The target is an archaeal amino acid kinase.

Target sequence: MYSAVVKVGGSLARSKSTLKRLCSKLSDLGRRYLLLLVPGGGSFADEVRRAYSRFNLSDDTAHWMALMAMNQFGLMLAELAGVEATETISGDRTVVFLPFKLIFESDPFPHSWDVTSDSVAAYVAWRAGASRVILLKDVDGVFSADPKRHSNARLLKNVKASDLAALDVSTSVDPFLPKLVGKYGVEVWVINGKHPERLEKLLAEGRTLGTKIH

Starting minibinder sequence: DLFDTLESIFNSFVADAREKYGPDKSVDEIFRALDDDDDDDFFFLLVLYTQYEMLKNDPDLRELIRRK

This is the structural model for those sequences.
Amino acid sequence: MYSAVVKVGGSLARSKSTLKRLCSKLSDLGRRYLLLLVPGGGSFADEVRRAYSRFNLSDDTAHWMALMAMNQFGLMLAELAGVEATETISGDRTVVFLPFKLIFESDPFPHSWDVTSDSVAAYVAWRAGASRVILLKDVDGVFSADPKRHSNARLLKNVKASDLAALDVSTSVDPFLPKLVGKYGVEVWVINGKHPERLEKLLAEGRTLGTKIH
Amino acid sequence: DLFDTLESIFNSFVADAREKYGPDKSVDEIFRALDDDDDDDFFFLLVLYTQYEMLKNDPDLRELIRRK
């Protein structure tokens, strides 16, 4: 049984040194814990958004291309973390999961940009029987307001999924994820992947600096 | 279907590139020309071409797409 699904946010690839440090830690933790790593879209998904606009692609086509972009980022993560990439959920080793085939076959989502790798990670956790989803972002967690615009914004240590709709979540989690927290019965953490020791603490101690969504 | 759409996008891009760089340019020569020009379309083409090739070279995946 996987200890967690860990989604590696694409924004963490903007810095080579940040991504290398994170992948080194994921390699170490993956030997100590059974982890199911889910790729974000990264710069690959950015090019899908560009194609969507440039060629006026349908939402259906864009949805599938974005999932293929997650596979592309996942192959890079697997190389950097020294972890096998796979399209199957076996539960016997730490892997990077390539989600395209599973999602294409099961088609569990609306074909909308409201669905990103956050929602994919929650679905994958449900399919794998994992109860914990850890979303690695480039921010410390979910804030009460945008901290770049509001000096009194606070990091929310705990938040109900139902309360997320009242917040500006454009930088925290995708708009579809809150529906899945209750539906799948998963515990979701948002933590800053620029500080990989926070992931280690969460796996070892069951809590860390970040946001738990319930 | 998704494969046909990706093929069409890729062929359209190659046609545009041949108009710019010469009608006899191979795909490899187009990639080199875009790279030499530091053209943002280099990575764009790489992402799309790689997706197209993934579908083209995976019979099980192509069958899955065909059934849908």

All the structures and binding effects described here are predicted by computation, and none has been measured.

## Round 1: Position 12

The first mutation puts alanine in place of Ser12 in the binder's first helix, and it is predicted to be neutral. Serine makes no consistent contact with the target, and alanine only grazes the target's Phe55. Exchanging one small side chain for another at the edge of the interface seems to cost little and add little. The starting design remains the template, the best design to date and the one on which each new round is built.

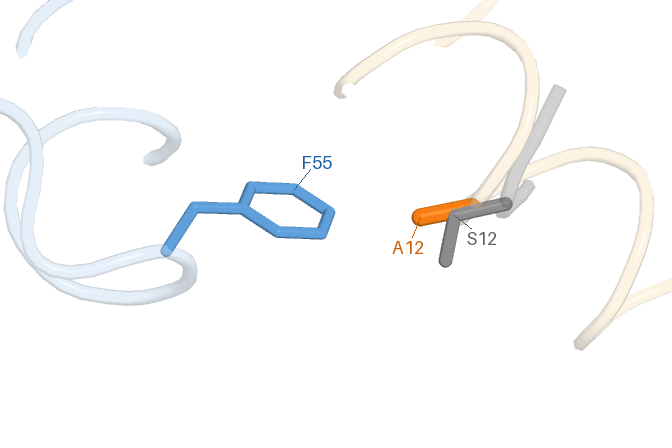
Alanine in place of the binder's Ser12 near the target's Phe55, with the old side chain in gray, the new one in orange and target residues in blue. These views use one predicted model apiece and draw its polar contacts as dashes; the discussion ignores those that don't recur across predictions.

## Round 2: Position 5

Lysine in place of Thr5, also in the first helix, leaves predicted affinity about where it was. Threonine just brushes the target's Thr61, while lysine rests against it more fully. Lysine has a long hydrocarbon stem that can lie along a surface while its charged tip stays in water, but the extra contact brings no clear benefit here. The template keeps threonine.

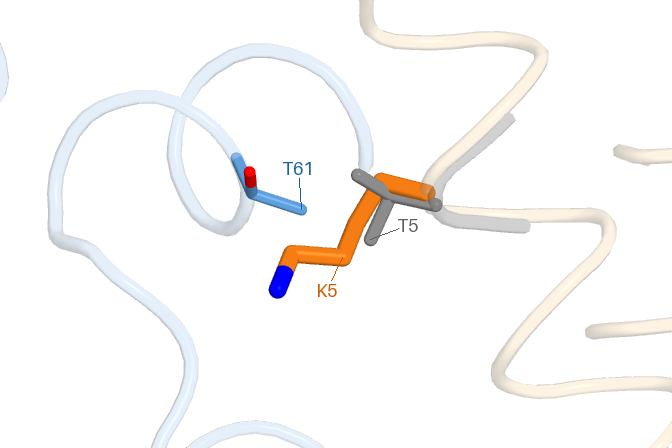
Lysine in place of the binder's Thr5, shown with the target's Thr61.

## Round 3: Position 65

In the binder's fourth helix, valine in place of Ile65 is predicted to be harmless, though no improvement. Isoleucine sits against the target's Phe104, and valine touches both Phe104 and Phe100. Elsewhere, the binder's Leu2 loses contact with the target's Met68. Both side chains are branched and nonpolar, so either plausibly suits this aromatic patch. The mutation is not carried forward.

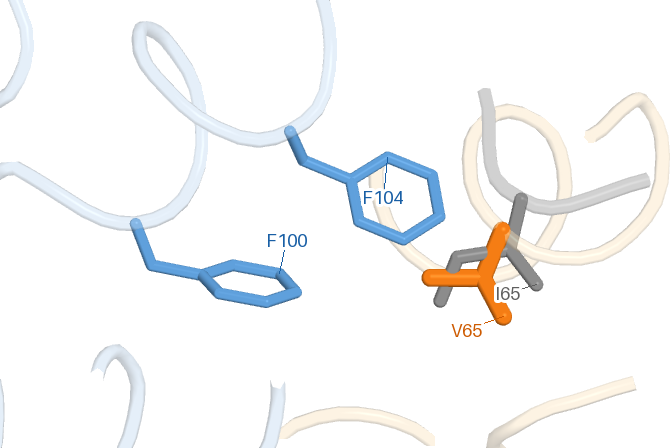
Valine in place of the binder's Ile65, shown with the target's Phe100 and Phe104.

## Round 4: Positions 13, 51 and 68

This round combines tyrosine in place of Phe13, leucine in place of Gln51 and arginine in place of Lys68. The design underperforms badly in silico. It cannot be placed reliably on the target, so only the old contacts offer clues.

Phe13, in the first helix, has just a glancing contact with the target's Arg54. Gln51, in the third helix, does much more: it lies against the target's Met65 and Met68 and hydrogen bonds to both the Met65 backbone and Gln72. Leucine's side chain can form neither bond. Lys68, at the binder's tail, makes a salt bridge to the target's Asp107, and arginine keeps the charge but changes its shape and reach. Losing glutamine's bonds is a plausible cause, although the three effects cannot be separated. The template stays as it is.

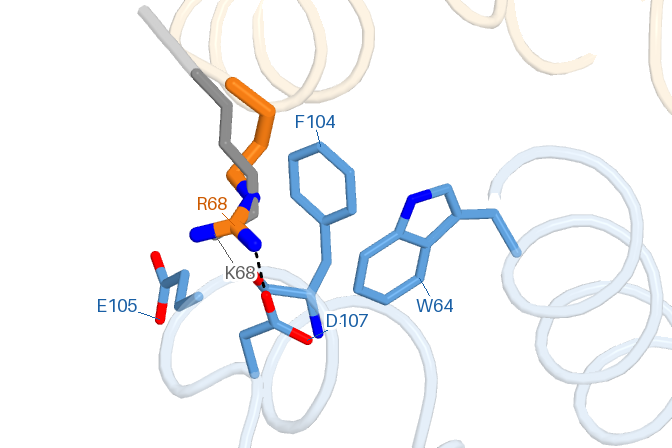
Arginine in place of the binder's Lys68, shown with the target's Trp64, Phe104, Glu105 and Asp107.

## Round 5: Position 68

With leucine in place of Lys68 as the only mutation, predicted affinity falls sharply. Lysine uses its whole length here: it lies against the target's Trp64, Phe104 and Asp107, hydrogen bonds to the Phe104 backbone and pairs its positive charge with Asp107. Leucine retains only the nonpolar contact with Phe104. A new hydrogen bond appears between the binder's Thr50 and the target's Gln72, but evidently does not compensate. The template keeps lysine.

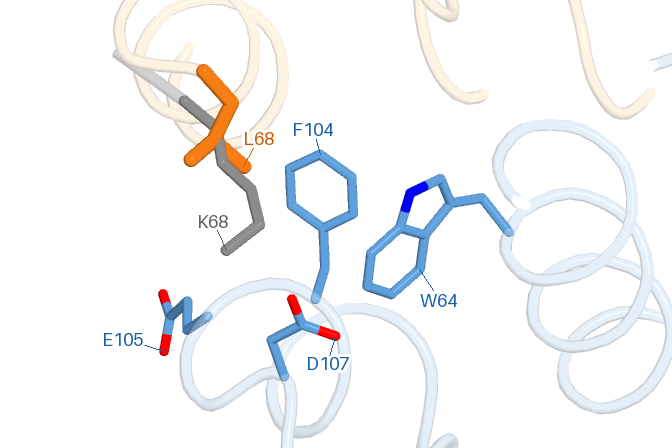
Leucine in place of the binder's Lys68, shown with the target's Trp64, Phe104, Glu105 and Asp107.

## Round 6: Position 68

Methionine in place of Lys68 is predicted to be deleterious, though less so than leucine. Methionine is unbranched and flexible, a fair imitation of lysine's stem without the charged tip. It too touches only the target's Phe104, giving up the salt bridge, the hydrogen bond and the contact with Trp64. These two single mutations suggest that nonpolar contact alone is not enough at this position. Lysine stays.

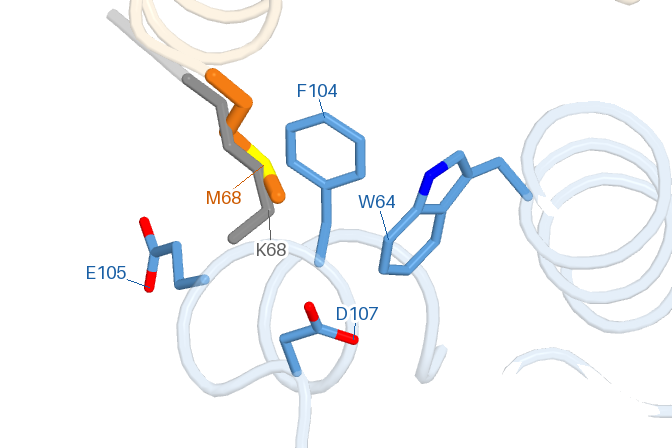
Methionine in place of the binder's Lys68, shown with the target's Trp64, Phe104, Glu105 and Asp107.

## Round 7: Positions 6, 9 and 13

The first helix receives tryptophan in place of Leu6, proline in place of Ile9 and valine in place of Phe13. The combination is computed to be highly unfavorable.

The contacts alone do not explain this. Leucine touches the target's Met65, while tryptophan also reaches Trp64, Met68 and Phe100. Proline keeps isoleucine's contacts with Phe55 and Leu57, and valine skims Arg54 as phenylalanine did. The binder even gains links from Ser12 to Phe55, Asp16 to Arg54 and Thr50 to Gln72.

There are losses too: the binder's Leu2 parts from Met68 and Phe100, and Gln51 no longer rests against Met65. Tryptophan may be displacing its neighbors, and proline, which lacks a backbone amide hydrogen, may weaken the helix. None of the three is kept.

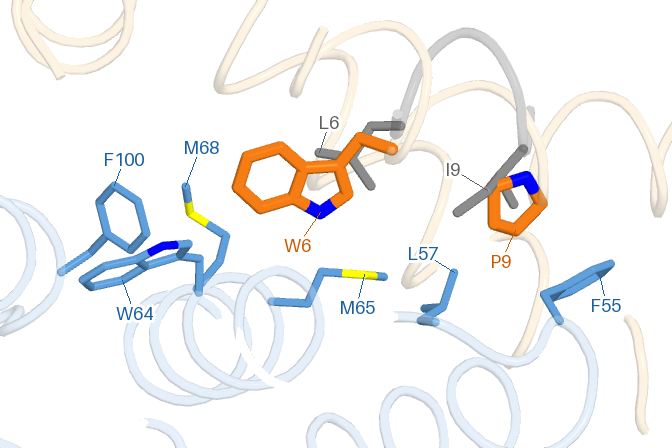
Tryptophan in place of the binder's Leu6 and proline in place of Ile9, shown with the target's Phe55, Leu57, Trp64, Met65, Met68 and Phe100.

## Round 8: Positions 6, 44 and 51

Phenylalanine in place of Leu6, tyrosine in place of Phe44 and methionine in place of Gln51 are together predicted to be very harmful. No trustworthy complex emerges.

In the template, Leu6 and Gln51 both meet the target's Met65, so this round adds bulk on one side of that residue and removes hydrogen bonding on another. Phe44, in the third helix, lies among the target's Glu47, Arg50, Ala51, Arg54 and Phe55, where tyrosine would have to fit an extra hydroxyl group. Any of these changes could contribute, and the template is unchanged.

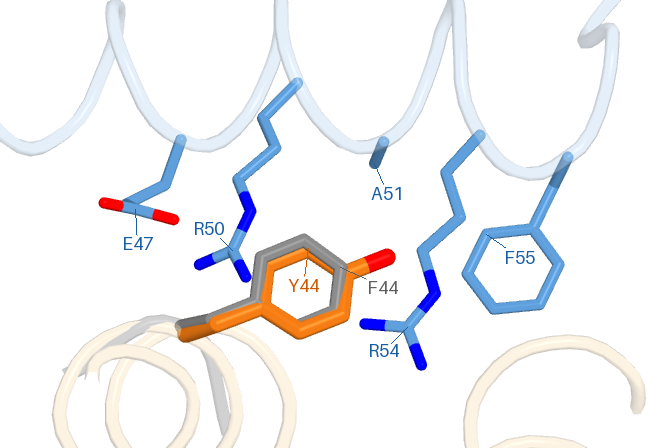
Tyrosine in place of the binder's Phe44, shown with the target's Glu47, Arg50, Ala51, Arg54 and Phe55.

## Round 9: Positions 40, 48 and 50

The third helix takes asparagine in place of Asp40, tyrosine in place of Leu48 and valine in place of Thr50. Predicted affinity falls steeply.

Asparagine, like aspartate, only grazes the target's Arg50. Tyrosine turns leucine's light contacts with Ala51 and Met65 into fuller ones and hydrogen bonds to the Glu47 backbone. Valine sits more firmly against Gln72 than threonine did. These added contacts do not account for the result. Removing a negative charge near Arg50 or wedging in a large ring might carry a cost, but neither is tested alone. All three mutations are dropped.

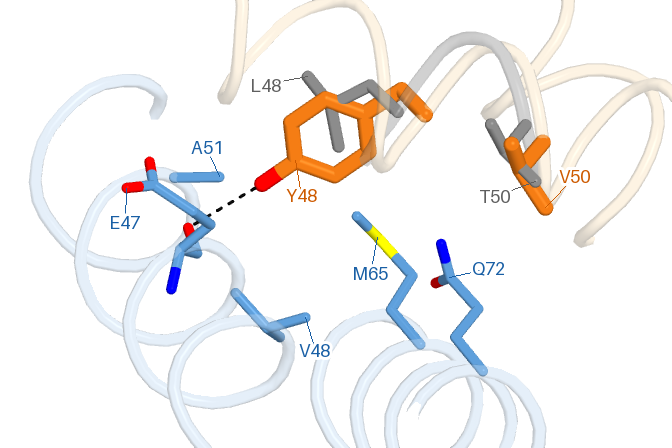
Tyrosine in place of the binder's Leu48 and valine in place of Thr50, shown with the target's Glu47, Val48, Ala51, Met65 and Gln72.

## Round 10: Positions 44, 51 and 54

Next come tyrosine in place of Phe44, leucine in place of Gln51 and serine in place of Met54, all in the third helix. This variant underperforms the template in silico by a wide margin, and its position on the target is uncertain.

Met54 only brushes the target's Asn71 and Gln72, so serine has little direct contact to lose, though it is less suited to a helix. The other two mutations alter well-connected residues, and leucine again removes the amide that bonds to the target's Met65 and Gln72. Nothing is carried forward.

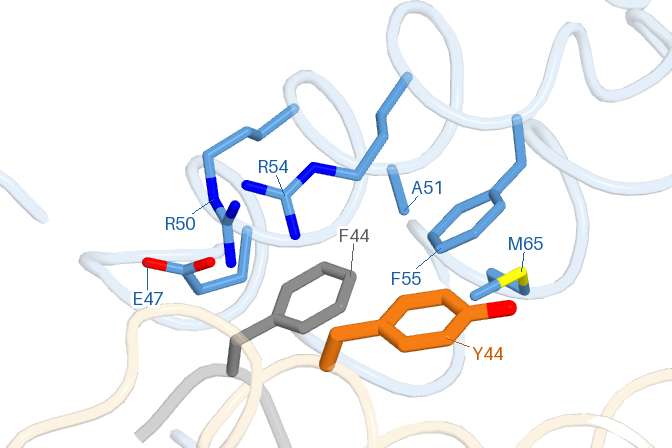
Tyrosine in place of the binder's Phe44, shown with the target's Glu47, Arg50, Ala51, Arg54, Phe55 and Met65.

## Round 11: Positions 47, 51 and 60

Serine in place of Val47, tyrosine in place of Gln51 and methionine in place of Asp60 are predicted to be strongly deleterious as a set. The modelled binding arrangement is too doubtful to interpret.

Val47 normally rests against the target's Phe44 and Glu47, with a backbone hydrogen bond to Gln72. Serine offers much less nonpolar surface for that patch. Tyrosine can hydrogen bond, but its long, rigid ring is unlikely to reproduce glutamine's geometry. Asp60, in the fourth helix, has no lasting target contact to lose. The template stands.

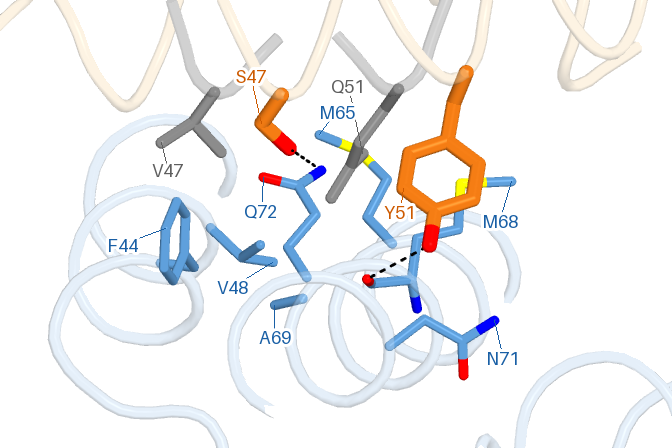
Tyrosine in place of the binder's Gln51 and serine in place of Val47, shown with the target's Phe44, Val48, Met65, Met68, Ala69, Asn71 and Gln72.

## Round 12: Positions 44, 51 and 65

With tyrosine in place of Phe44, lysine in place of Gln51 and threonine in place of Ile65, predicted affinity drops a long way. Again there is no dependable model of the complex.

Lysine would bring a charge up against the target's Met65 and Met68, and threonine would put a hydroxyl where isoleucine meets Phe104. Every design that replaces Gln51 has lost its reliable placement, which suggests that glutamine matters, although each carries other mutations. Tyrosine at 44 has appeared only alongside a Gln51 replacement, so its own effect is unknown. The template is retained.

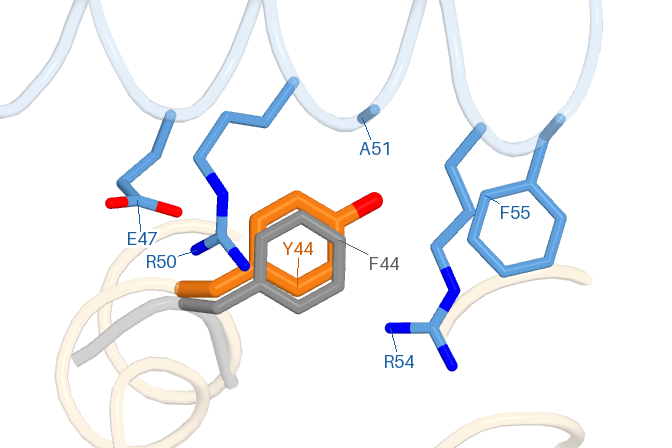
Tyrosine in place of the binder's Phe44, shown with the target's Glu47, Arg50, Ala51, Arg54 and Phe55.

## Round 13: Positions 9, 48 and 58

This design has alanine in place of Ile9, valine in place of Leu48 and tryptophan in place of Asp58. It is computed to be very unfavorable and yields no convincing bound structure.

Alanine is probably too short to cover the target's Phe55 and Leu57 as isoleucine does. Valine shortens a side chain that only just reaches Ala51 and Met65. Asp58 sits in a binder loop with no regular target contact, where tryptophan might disturb the binder's own shape. The cause stays unresolved, and the mutations are discarded.

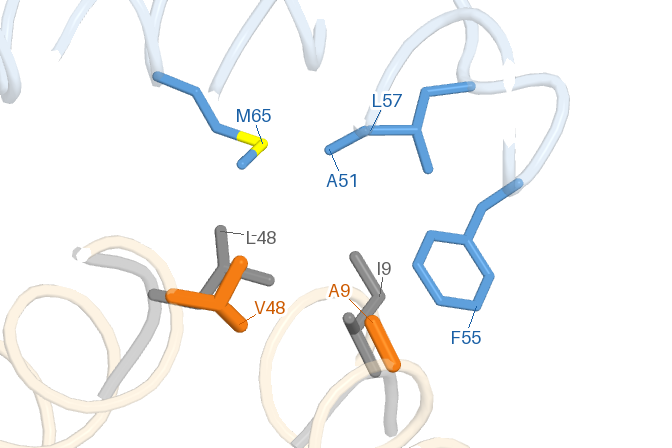
Alanine in place of the binder's Ile9 and valine in place of Leu48, shown with the target's Ala51, Phe55, Leu57 and Met65.

## Round 14: Positions 5, 6 and 48

Methionine in place of Thr5, alanine in place of Leu6 and tyrosine in place of Leu48 give a design that underperforms severely in silico. How it would sit on the target is unclear.

Thr5 has only a faint contact with the target's Thr61 and tolerated lysine earlier. The other two positions both border the target's Met65: alanine removes most of one side chain, while tyrosine enlarges the other. All three designs that alter Leu48 have fared poorly, though none tests it alone. The template is still the starting design.

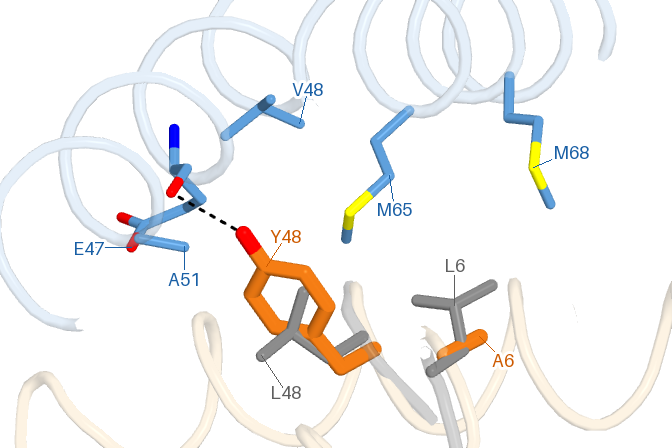
Tyrosine in place of the binder's Leu48 and alanine in place of Leu6, shown with the target's Glu47, Val48, Ala51, Met65 and Met68.

## Round 15: Position 44

Leucine in place of Phe44 is predicted to be beneficial. Phenylalanine spreads across the target's Glu47, Arg50, Ala51, Arg54 and Phe55, whereas leucine touches only Glu47. The binder's Val47 also loses its backbone hydrogen bond to Gln72.

The gains appear in the first helix. Thr5 settles against the target's Thr61, Phe13 meets Phe55, and Asp16 forms a salt bridge with Arg54. One reading is that the smaller side chain lets this helix engage a surface that the ring previously occupied. A residue with many contacts is not necessarily the best one for its position. This design becomes the template.

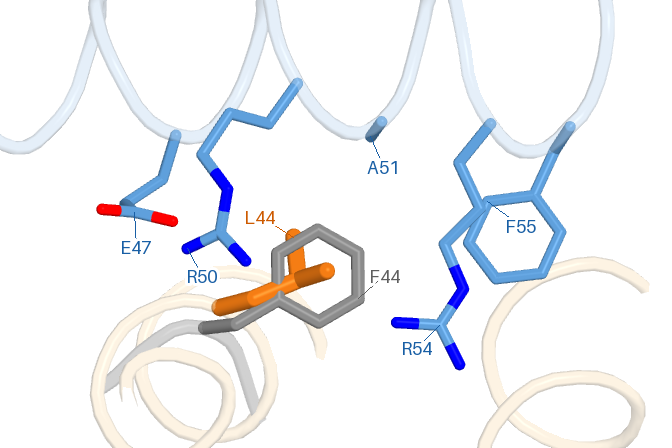
Leucine in place of the binder's Phe44, shown with the target's Glu47, Arg50, Ala51, Arg54 and Phe55.

## Round 16: Positions 5, 6 and 9

The new template receives lysine in place of Thr5, valine in place of Leu6 and valine in place of Ile9. Predicted affinity rises.

Lysine touches the target's Thr61 more lightly than threonine does in this template. Valine at 6 keeps leucine's contact with Met65 but gives up Met68, as does the binder's Leu2. Valine at 9 preserves isoleucine's contacts with Phe55 and Leu57. The contacts offer no obvious explanation, though slightly smaller nonpolar side chains may let the helix sit more comfortably. Lysine alone was predicted to be neutral on the earlier template, but no single mutation can be credited here. All three are carried forward.

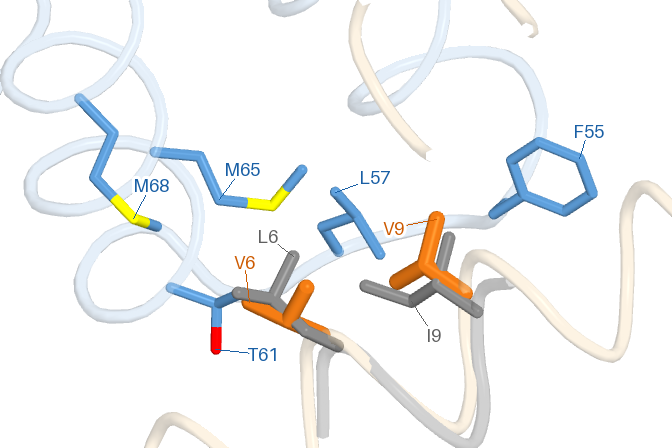
Valine in place of both Ile9 and Leu6 of the binder, shown with the target's Phe55, Leu57, Thr61, Met65 and Met68.

## What the predictions favor

The best design overall comes from round 16 and carries Lys5, Val6, Val9 and Leu44. It greatly outperforms the starting design in silico, and its interface is modelled with confidence.

Final sequence: DLFDKVESVFNSFVADAREKYGPDKSVDEIFRALDDDDDDDFFLLLVLYTQYEMLKNDPDLRELIRRK

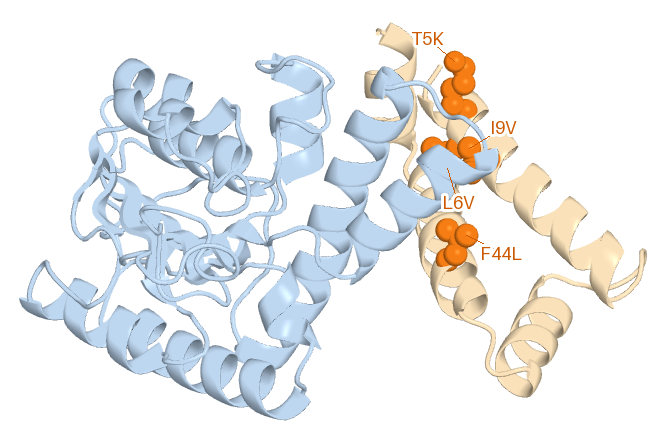
The whole final complex, with the target in pale blue, the binder in pale orange and the side chains that differ from the start as orange spheres.

The predictions favor modest nonpolar side chains along the target's hydrophobic surface. In the binder's first helix, Leu2 meets Trp64 and Phe100, Val6 meets Met65, and Val9 covers Phe55 and Leu57, with Ser12 and Phe13 also against Phe55. In the third helix, Phe43 and Val47 cover the target's Phe44 and Glu47, while Met54 and Leu55 meet Met68. Leucine is preferred to phenylalanine at binder position 44, beside the target's Glu47 and Arg50. Leu61, Leu64 and Ile65 cover the patch around the target's Phe100 and Phe104, and valine also serves at 65.

Polar contacts complete the modelled interface. The best supported is the binder's Lys68, which reaches the target's Asp107 and the Phe104 backbone. Gln51 appears worth keeping for its hydrogen bonds to the target's Met65 backbone and Gln72. The acidic Asp16 and Asp41 pair with the target's Arg54, and Asp41 also with Arg50, though neither is tested by mutation.

The predictions argue most directly against a nonpolar side chain at binder position 68. With less certainty, since the evidence comes from combined mutations, they discourage replacing Gln51 or Leu48, placing an aromatic ring or alanine at 6, and placing proline or alanine at 9. Against this target, extra bulk and extra contacts are no guarantee of higher predicted affinity.